Target, a DUF3630 family protein (possibly a single domain of it): MHFGLERYQLAPCSVVLSLSEFDFDRFPQWGEVLLAQLPATLIEAQLDGDLHSWLIDFEDCRLLLKAEHYSEAVWLEPIDPVQSQAVMDYLAQLFERGFHLVV

Starting nanobody, with both chains numbered sequentially: QVQLVESGGGLVQAGGSLRLSCAASGYIDSIYKMGWYRQAPGKERELVAGIYRLTGRTYYADSVKGRFTISRDNAKNTVYLQMNSLKPEDTAVYYCAAEGRTPSSTEYWGQGTQVTVSS

This is the structural model for those sequences.
């Protein structure tokens, strides 16, 4: 499973991911593997209808990892965009180079 | 297993400078940040400065902001603390520390290096 960068949007701040394959129902499985490989820690997981929202911690920055069913979109957004700018820049570059997920 | 080796401590006059080094070896991929702590006689160990492994973001205790600078050399797995405008109250044993990602994860500590600032 491969992740790339679809778009890095600065306002509002988001890192939109491209995936080689999208399976909304399997998000908890491949989401956990993604977090282990970044690495990042899962703080809280929420599923609201067709939207997964995972609160994660990456280098002491709180981010949301989101996946939406019908658009098949996956993205990261910061809780505090000002304090998270360096983390979001890093993550955008990481995914732009291509990120292989070992499942 | 991570080993941390500090160097660069010593005796210096107030207003002087020192540079501490901390070389890390072993299973360093488990580490998400490194930093410096200090402990003066009769006091609790306190944070001085830290640096995140992946992004290189830094943070400092208020008492050292503007005087101390933490940096890294990823090729050498080494973290540095440049200490300028030293004061007698900076006198302490300085410890290098490395932290893993989980709350119950391993903390690694160096042996400590003495810094003495004379007035």
């Amino acid at each position: 499973m491969h992740f790339g960068l679809e778009r890095y949007q600065l306002a509002p701040c988001s890192v939109v991911l491209s995936l080689s394959e999208f399976d909304f129902d399997r998000f908890p499985q491949w989401g956990e593997v993604l977090l282990a490989q970044l690495p990042a820690t899962l703080i809280e997981a929420q599923l609201d209808g067709d939207l997964h929202s995972w609160l994660i911690d990456f280098e002491d920055c709180r981010l949301l990892l989101k996946a939406e069913h019908y658009s098949e979109a996956v993205w990261l957004e910061p809780i505090d965009p000002v304090q998270s700018q360096a983390v979001m820049d890093y993550l955008a570059q990481l995914f732009e180079r291509g990120f292989h997920l070992v499942v | 297993q991570v080993q941390l080796v500090e160097s660069g401590g010593g005796l210096v006059q107030a207003g002087g400078s020192l540079r501490l080094s901390c070389a890390a070896s072993g299973y360093i991929d488990s580490i998400y940040k490194m930093g410096w702590y200090r402990q003066a006689p009769g006091k609790e160990r306190e944070l001085v400065a830290g640096i995140y492994r992946l992004t290189g973001r830094t943070y400092y205790a208020d008492s050292v902001k503007g005087r101390f600078t933490i940096s890294r050399d990823n090729a050498k797995n080494t973290v540095y603390l440049q200490m300028n405008s030293l004061k007698p109250e900076d006198t302490a044993v300085y410890y290098c520390a490395a932290e893993g990602r989980t709350p119950s994860s391993t903390e690694y500590w160096g042996q400590g290096t003495q810094v003495t600032v004379s007035s």

All structures and changes in binding described here are computational predictions, not measurements.

## Mutant 1: Y32K+R53T

In the starting design, the first reference, binder Y32 in CDR1 rests against target D60, and binder R53 in CDR2 only grazes target E59. The double edit outperforms the start in silico by a wide margin and becomes the reference.

K32 forms salt bridges with target D57 and D60 and lies against E59 and D60, while T53 stays peripheral. Binder R57 gains a salt bridge to target E59 and binder R101 a backbone hydrogen bond to target T41, though binder E99 now sits near the like-charged D60. A lysine plausibly suits this acidic patch, but the edits are not tested separately.

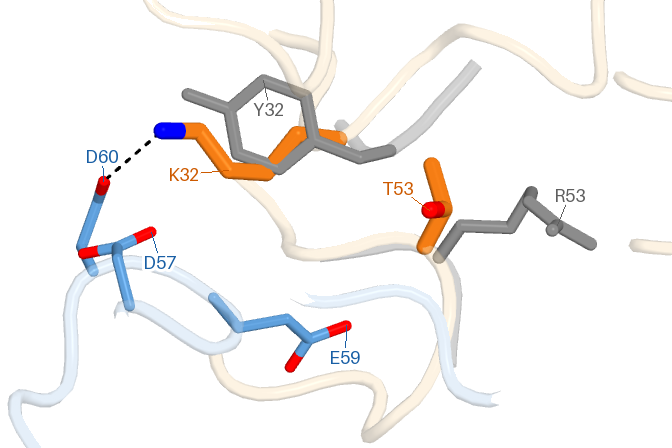
Y32K+R53T near target D57, E59 and D60, with old side chains gray, new ones orange and target residues blue. The close-ups each come from a single predicted structure, whose polar contacts are dashed; the description keeps to bonds found in a majority of the models.

## Mutant 2: T55I

Binder T55 in CDR2 hydrogen-bonds to target E59 through both backbone and side chain, and touches V87 and Y90 on a target helix. The mutant ranks lower and is not kept.

I55 still touches E59 and Y90 but loses the hydrogen bonds. Binder L54 and R57 also lose bonds to E59, although binder R101 gains a salt bridge there. The missing hydroxyl and added bulk probably unsettle CDR2.

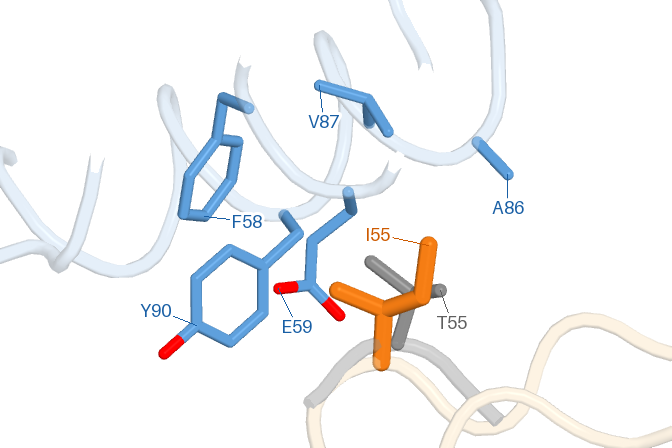
T55I beside target E59, A86, V87 and Y90.

## Mutant 3: R57N

Binder R57 in CDR2 bonds to the backbone and carboxylate of target E59 and lies along A86 and V87. The modelled interface deteriorates sharply, so the reference stands.

The mutant cannot be placed reliably on the target. Asparagine is likely too short to span loop and helix, and it carries no charge.

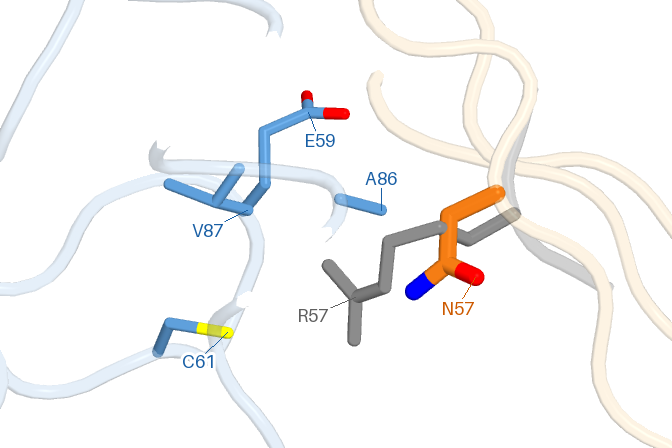
R57N with target E59, C61, A86 and V87.

## Mutant 4: Y52L

Binder Y52 in CDR2 lies against target E59 and D60 and hydrogen-bonds to D60. Leucine here ranks far worse and is dropped.

No dependable binding mode emerges. The edit removes both ring and hydroxyl, so this mutant alone cannot say which matters.

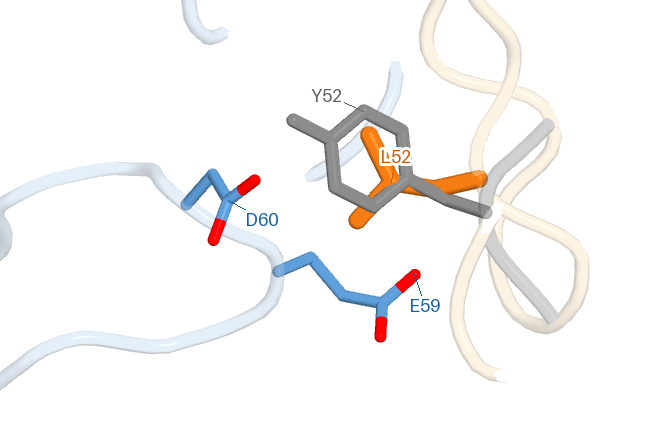
Y52L next to target E59 and D60.

## Mutant 5: L54I+T55D

Binder L54 contacts target F58, E59 and Y90 and makes a backbone hydrogen bond to E59, which binder T55 also holds. The pair underperforms heavily in silico and is set aside.

I54 loses F58, D55 touches only A86, and neither hydrogen-bonds to E59. Binder R101 replaces R57 in the salt bridge to E59. Charge repulsion between D55 and target E59 is a likely cause, though isoleucine's different branching may contribute.

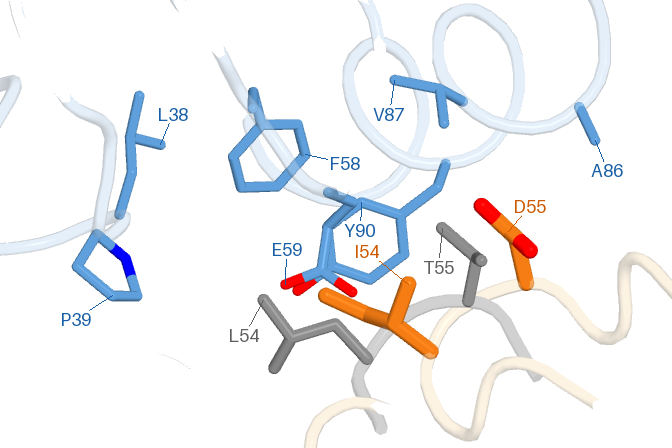
L54I+T55D among target F58, E59, A86, V87 and Y90.

## Mutant 6: Y52N+L54H

Binder Y52 covers target E59 and D60, while binder L54 reaches the aromatic F58 and Y90. This mutant ranks much lower, leaving the reference in place.

Its position on the target is uncertain. Both edits put more polar side chains where close packing existed, and either could be responsible.

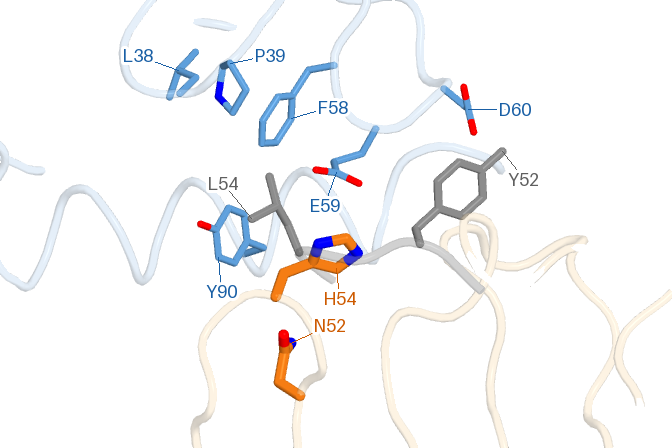
Y52N+L54H with target F58, E59, D60 and Y90.

## Mutant 7: Y52L+R101L

Binder Y52 sits on the target's acidic loop. Binder R101 in CDR3 touches target P39 and makes a backbone hydrogen bond to T41. The modelled interface deteriorates badly, and neither edit is kept.

No clear complex is predicted. Y52L has that effect alone, so little can be learned about L101.

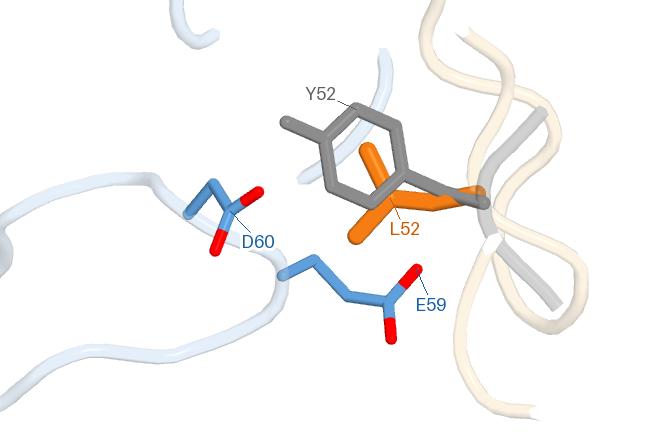
The Y52L edit at target E59 and D60.

## Mutant 8: Y52F+T55D

These edits remove the hydroxyls that link binder Y52 to target D60 and binder T55 to target E59. The result ranks far below the reference and is discarded.

The model settles on no reliable arrangement. T55D, shared with mutant 5, again brings an acid to an acidic loop and is suspect, though not isolated.

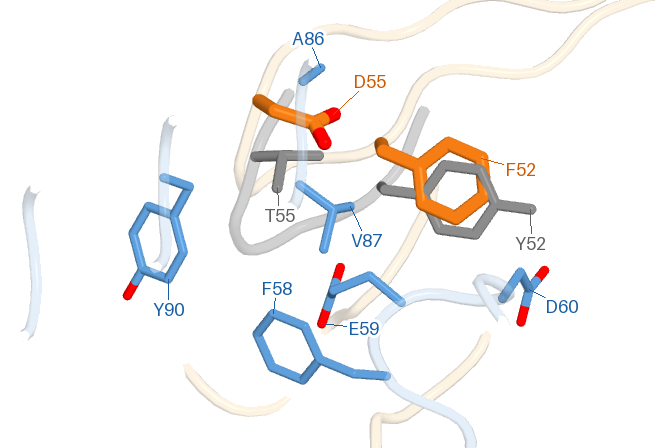
Y52F+T55D beside target E59, D60, V87 and Y90.

## Mutant 9: Y52H+R101W

Binder Y52 contacts target E59 and D60, and binder R101 contacts target P39 and T41. In silico the mutant underperforms severely, so the reference holds.

Its docking is unresolved. Histidine may cover the loop poorly, or tryptophan may crowd the area around P39.

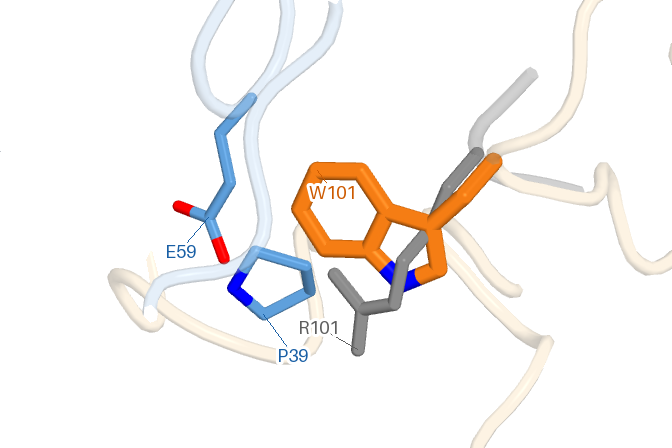
R101W, overlaid on the reference's pose, with target P39 and E59.

## Mutant 10: Y52L+L54S

Binder Y52 and L54 together lie along target F58, E59 and D60, with L54 also reaching Y90. The combination ranks much worse and goes no further.

There is no trustworthy pose to inspect. Serine would offer less nonpolar surface, but Y52L is enough to account for the result.

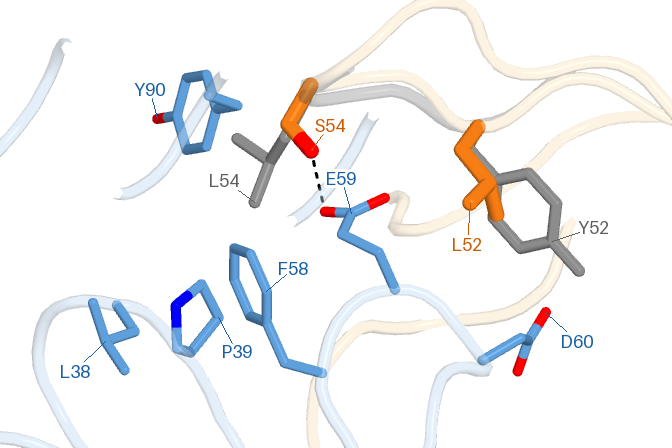
Y52L+L54S near target F58, E59, D60 and Y90.

## Mutant 11: Y52F+R101H

Binder Y52 hydrogen-bonds to target D60, and binder R101 meets target P39 and T41. The mutant ranks about level with the reference, which is retained.

F52 still lies against E59 and D60 without the hydrogen bond, and H101 preserves the arginine's contacts. Binder K32 loses its packing against D60. Unless the edits offset each other, the six-membered ring at 52 seems to matter more than the hydroxyl, which also points toward T55D in mutant 8.

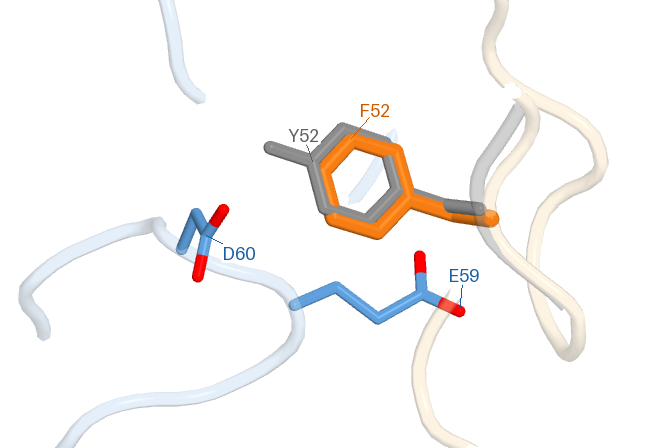
The Y52F edit against target E59 and D60.

## Mutant 12: K32S+R57Y

Binder K32 forms salt bridges with target D57 and D60, and binder R57 forms one with target E59. The modelled interface deteriorates greatly, and the edits are abandoned.

No convincing placement is found. Losing positive charge on the acidic loop is a plausible reason, but the share of each edit is unknown.

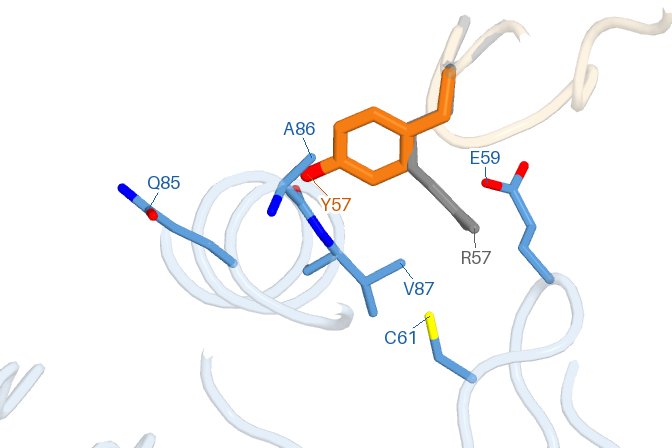
R57Y, overlaid on the reference's pose, with target E59, C61, A86 and V87.

## Mutant 13: K33Y+R57L

Binder K33 in CDR1 pairs with target D60, while binder R57 links target E59 to the helix. This pair ranks far lower, and the reference is unchanged.

The binding mode is again undefined. Neither replacement can form a salt bridge, and leucine lacks arginine's hydrogen-bond donors. The cost of K33Y alone remains open.

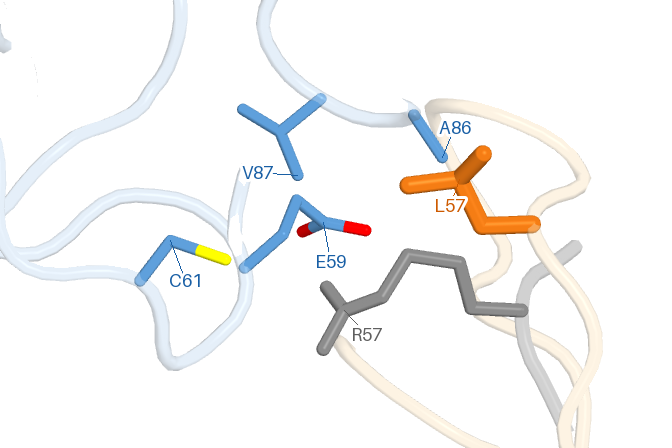
The R57L edit among target E59, C61, A86 and V87.

## Mutant 14: R101N

Binder R101 leans on target P39 and makes a backbone hydrogen bond to T41. The mutant ranks higher and becomes the reference, carrying Y32K+R53T+R101N.

N101 keeps the bond to T41 and gives up P39. The contacts do not explain the gain, but they suggest that a long, charged side chain is unnecessary here.

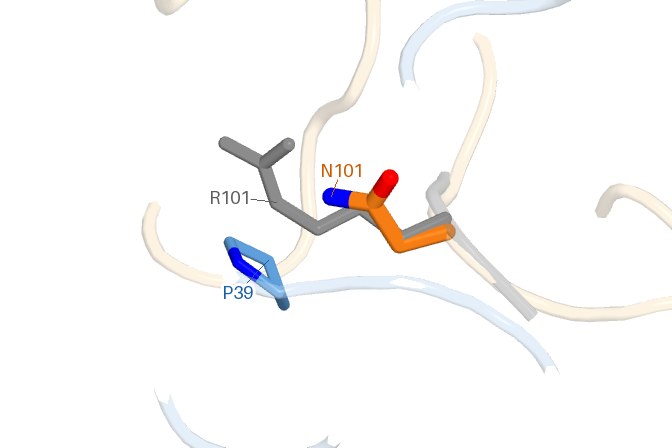
R101N beside target P39.

## Mutant 15: K32I+E99I

Binder K32 pairs with target D57 and D60, while binder E99 in CDR3 sits close to the like-charged D60. The mutant underperforms markedly in silico and is not adopted.

I32 only brushes target P39, I99 makes no consistent contact, and binder L54 loses its packing against E59. Any relief from removing E99's charge is probably outweighed by the lost salt bridges.

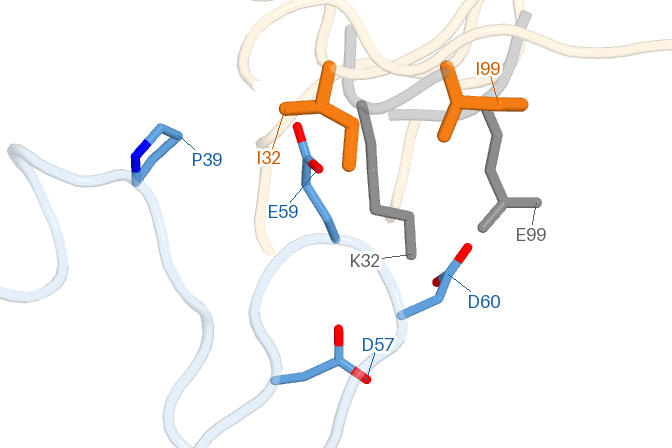
K32I+E99I with target P39, D57, E59 and D60.

## Mutant 16: T53R+T55S

Binder T53, which reverts here to the starting arginine, has only a glancing contact with target E59. Binder T55 hydrogen-bonds to E59 and touches V87 and Y90. The modelled interface improves, making this the reference.

R53 remains peripheral. S55 keeps the hydrogen bonds and now rests on target A86 and V87. Binder R57 gains contact with target C61 but loses its salt bridge to E59, and binder E99 is no longer close to D60. Serine may fit more easily against the helix, or R53 may add helpful positive charge; the effects are not separated.

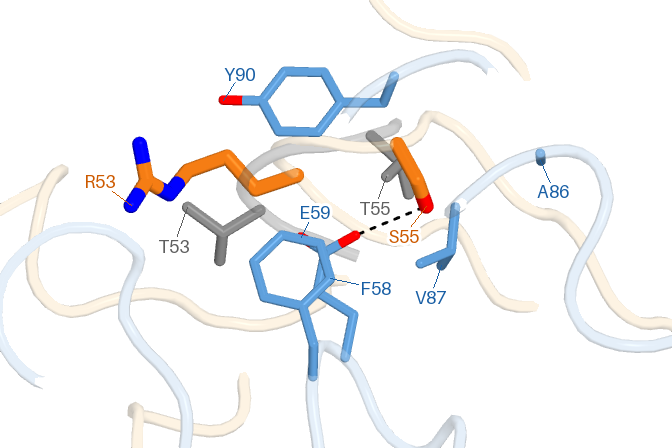
T53R+T55S near target E59, A86, V87 and Y90.

## Mutant 17: S55N

Binder S55 hydrogen-bonds to target E59 and sits against A86 and V87. Asparagine ranks far worse, so serine stays.

N55 reproduces those contacts, but binder R57 loses its hydrogen bond to the E59 backbone and its contacts with C61 and A86. The larger side chain appears to displace its neighbor, so hydrogen bonding alone seems insufficient at 55.

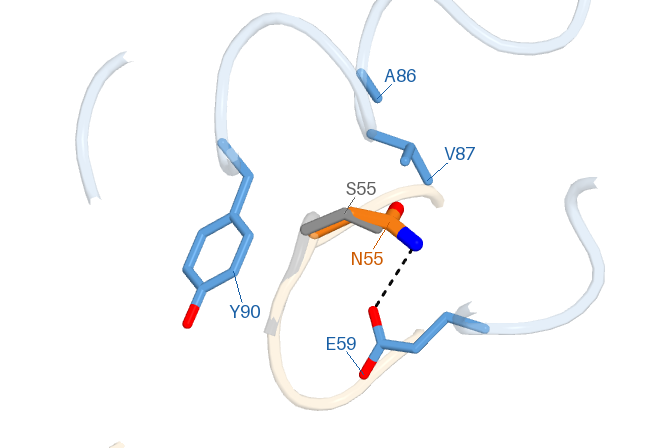
S55N with target E59, A86, V87 and Y90.

## Mutant 18: L54P+S55L

Binder L54 and S55 both make backbone hydrogen bonds to target E59, with their side chains touching the helix. The mutant falls far down the ranking and is left behind.

No reliable complex emerges. Proline has no backbone NH to donate, and leucine adds bulk without a hydroxyl, so either could disrupt this turn.

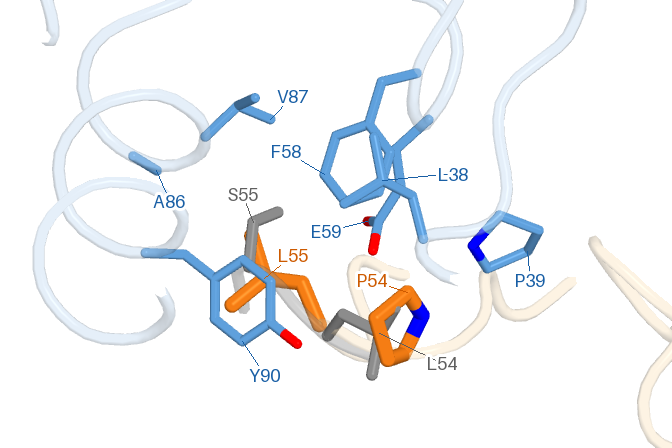
L54P+S55L among target F58, E59, A86, V87 and Y90.

## Mutant 19: K32Y+S55N

Binder K32 forms a salt bridge with target D60, and binder S55 bonds to target E59. The modelled interface deteriorates steeply, and the reference stays.

The pose is indeterminate. S55N is already costly alone, and restoring the starting tyrosine may add to the damage by removing a positive charge.

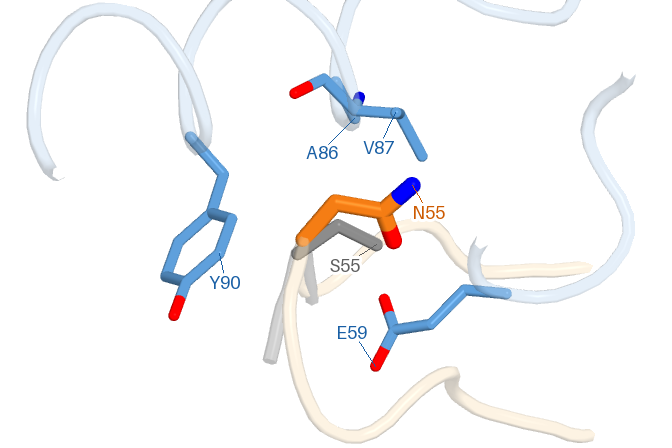
S55N, overlaid on the reference's pose, with target E59, A86, V87 and Y90.

## What the predictions favor

The best design is mutant 16, which differs from the start by Y32K+T55S+R101N. It ranks far higher than the start, with a confidently predicted interface.

Final sequence: QVQLVESGGGLVQAGGSLRLSCAASGYIDSIKKMGWYRQAPGKERELVAGIYRLSGRTYYADSVKGRFTISRDNAKNTVYLQMNSLKPEDTAVYYCAAEGNTPSSTEYWGQGTQVTVSS

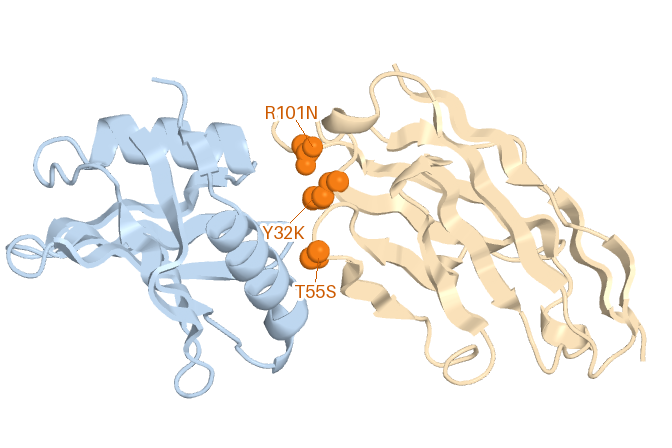
The final complex, with the target pale blue, the binder pale orange and side chains that differ from the start as orange spheres.

The predicted interface centers on the target's acidic E59 and D60 and the adjacent helix bearing A86, V87 and Y90. The predictions favor lysines at binder 32 and 33 to pair with D60, although neither is tested alone. Binder 52 suits a six-membered aromatic ring, with its hydroxyl apparently optional.

Leucine at binder 54 fits target F58 and Y90 while its backbone holds E59, though every replacement comes with another edit. Binder 55 does best with a small hydroxyl side chain, serine or threonine, and binder 57 with an arginine reaching from the E59 backbone to the helix. Binder 53 and 101 look more tolerant, with asparagine preferred over arginine at 101.

The predictions argue against larger or acidic residues at binder 55, loss of the ring at 52, replacement of the arginine at 57, and removal of the lysines facing the target's acidic loop.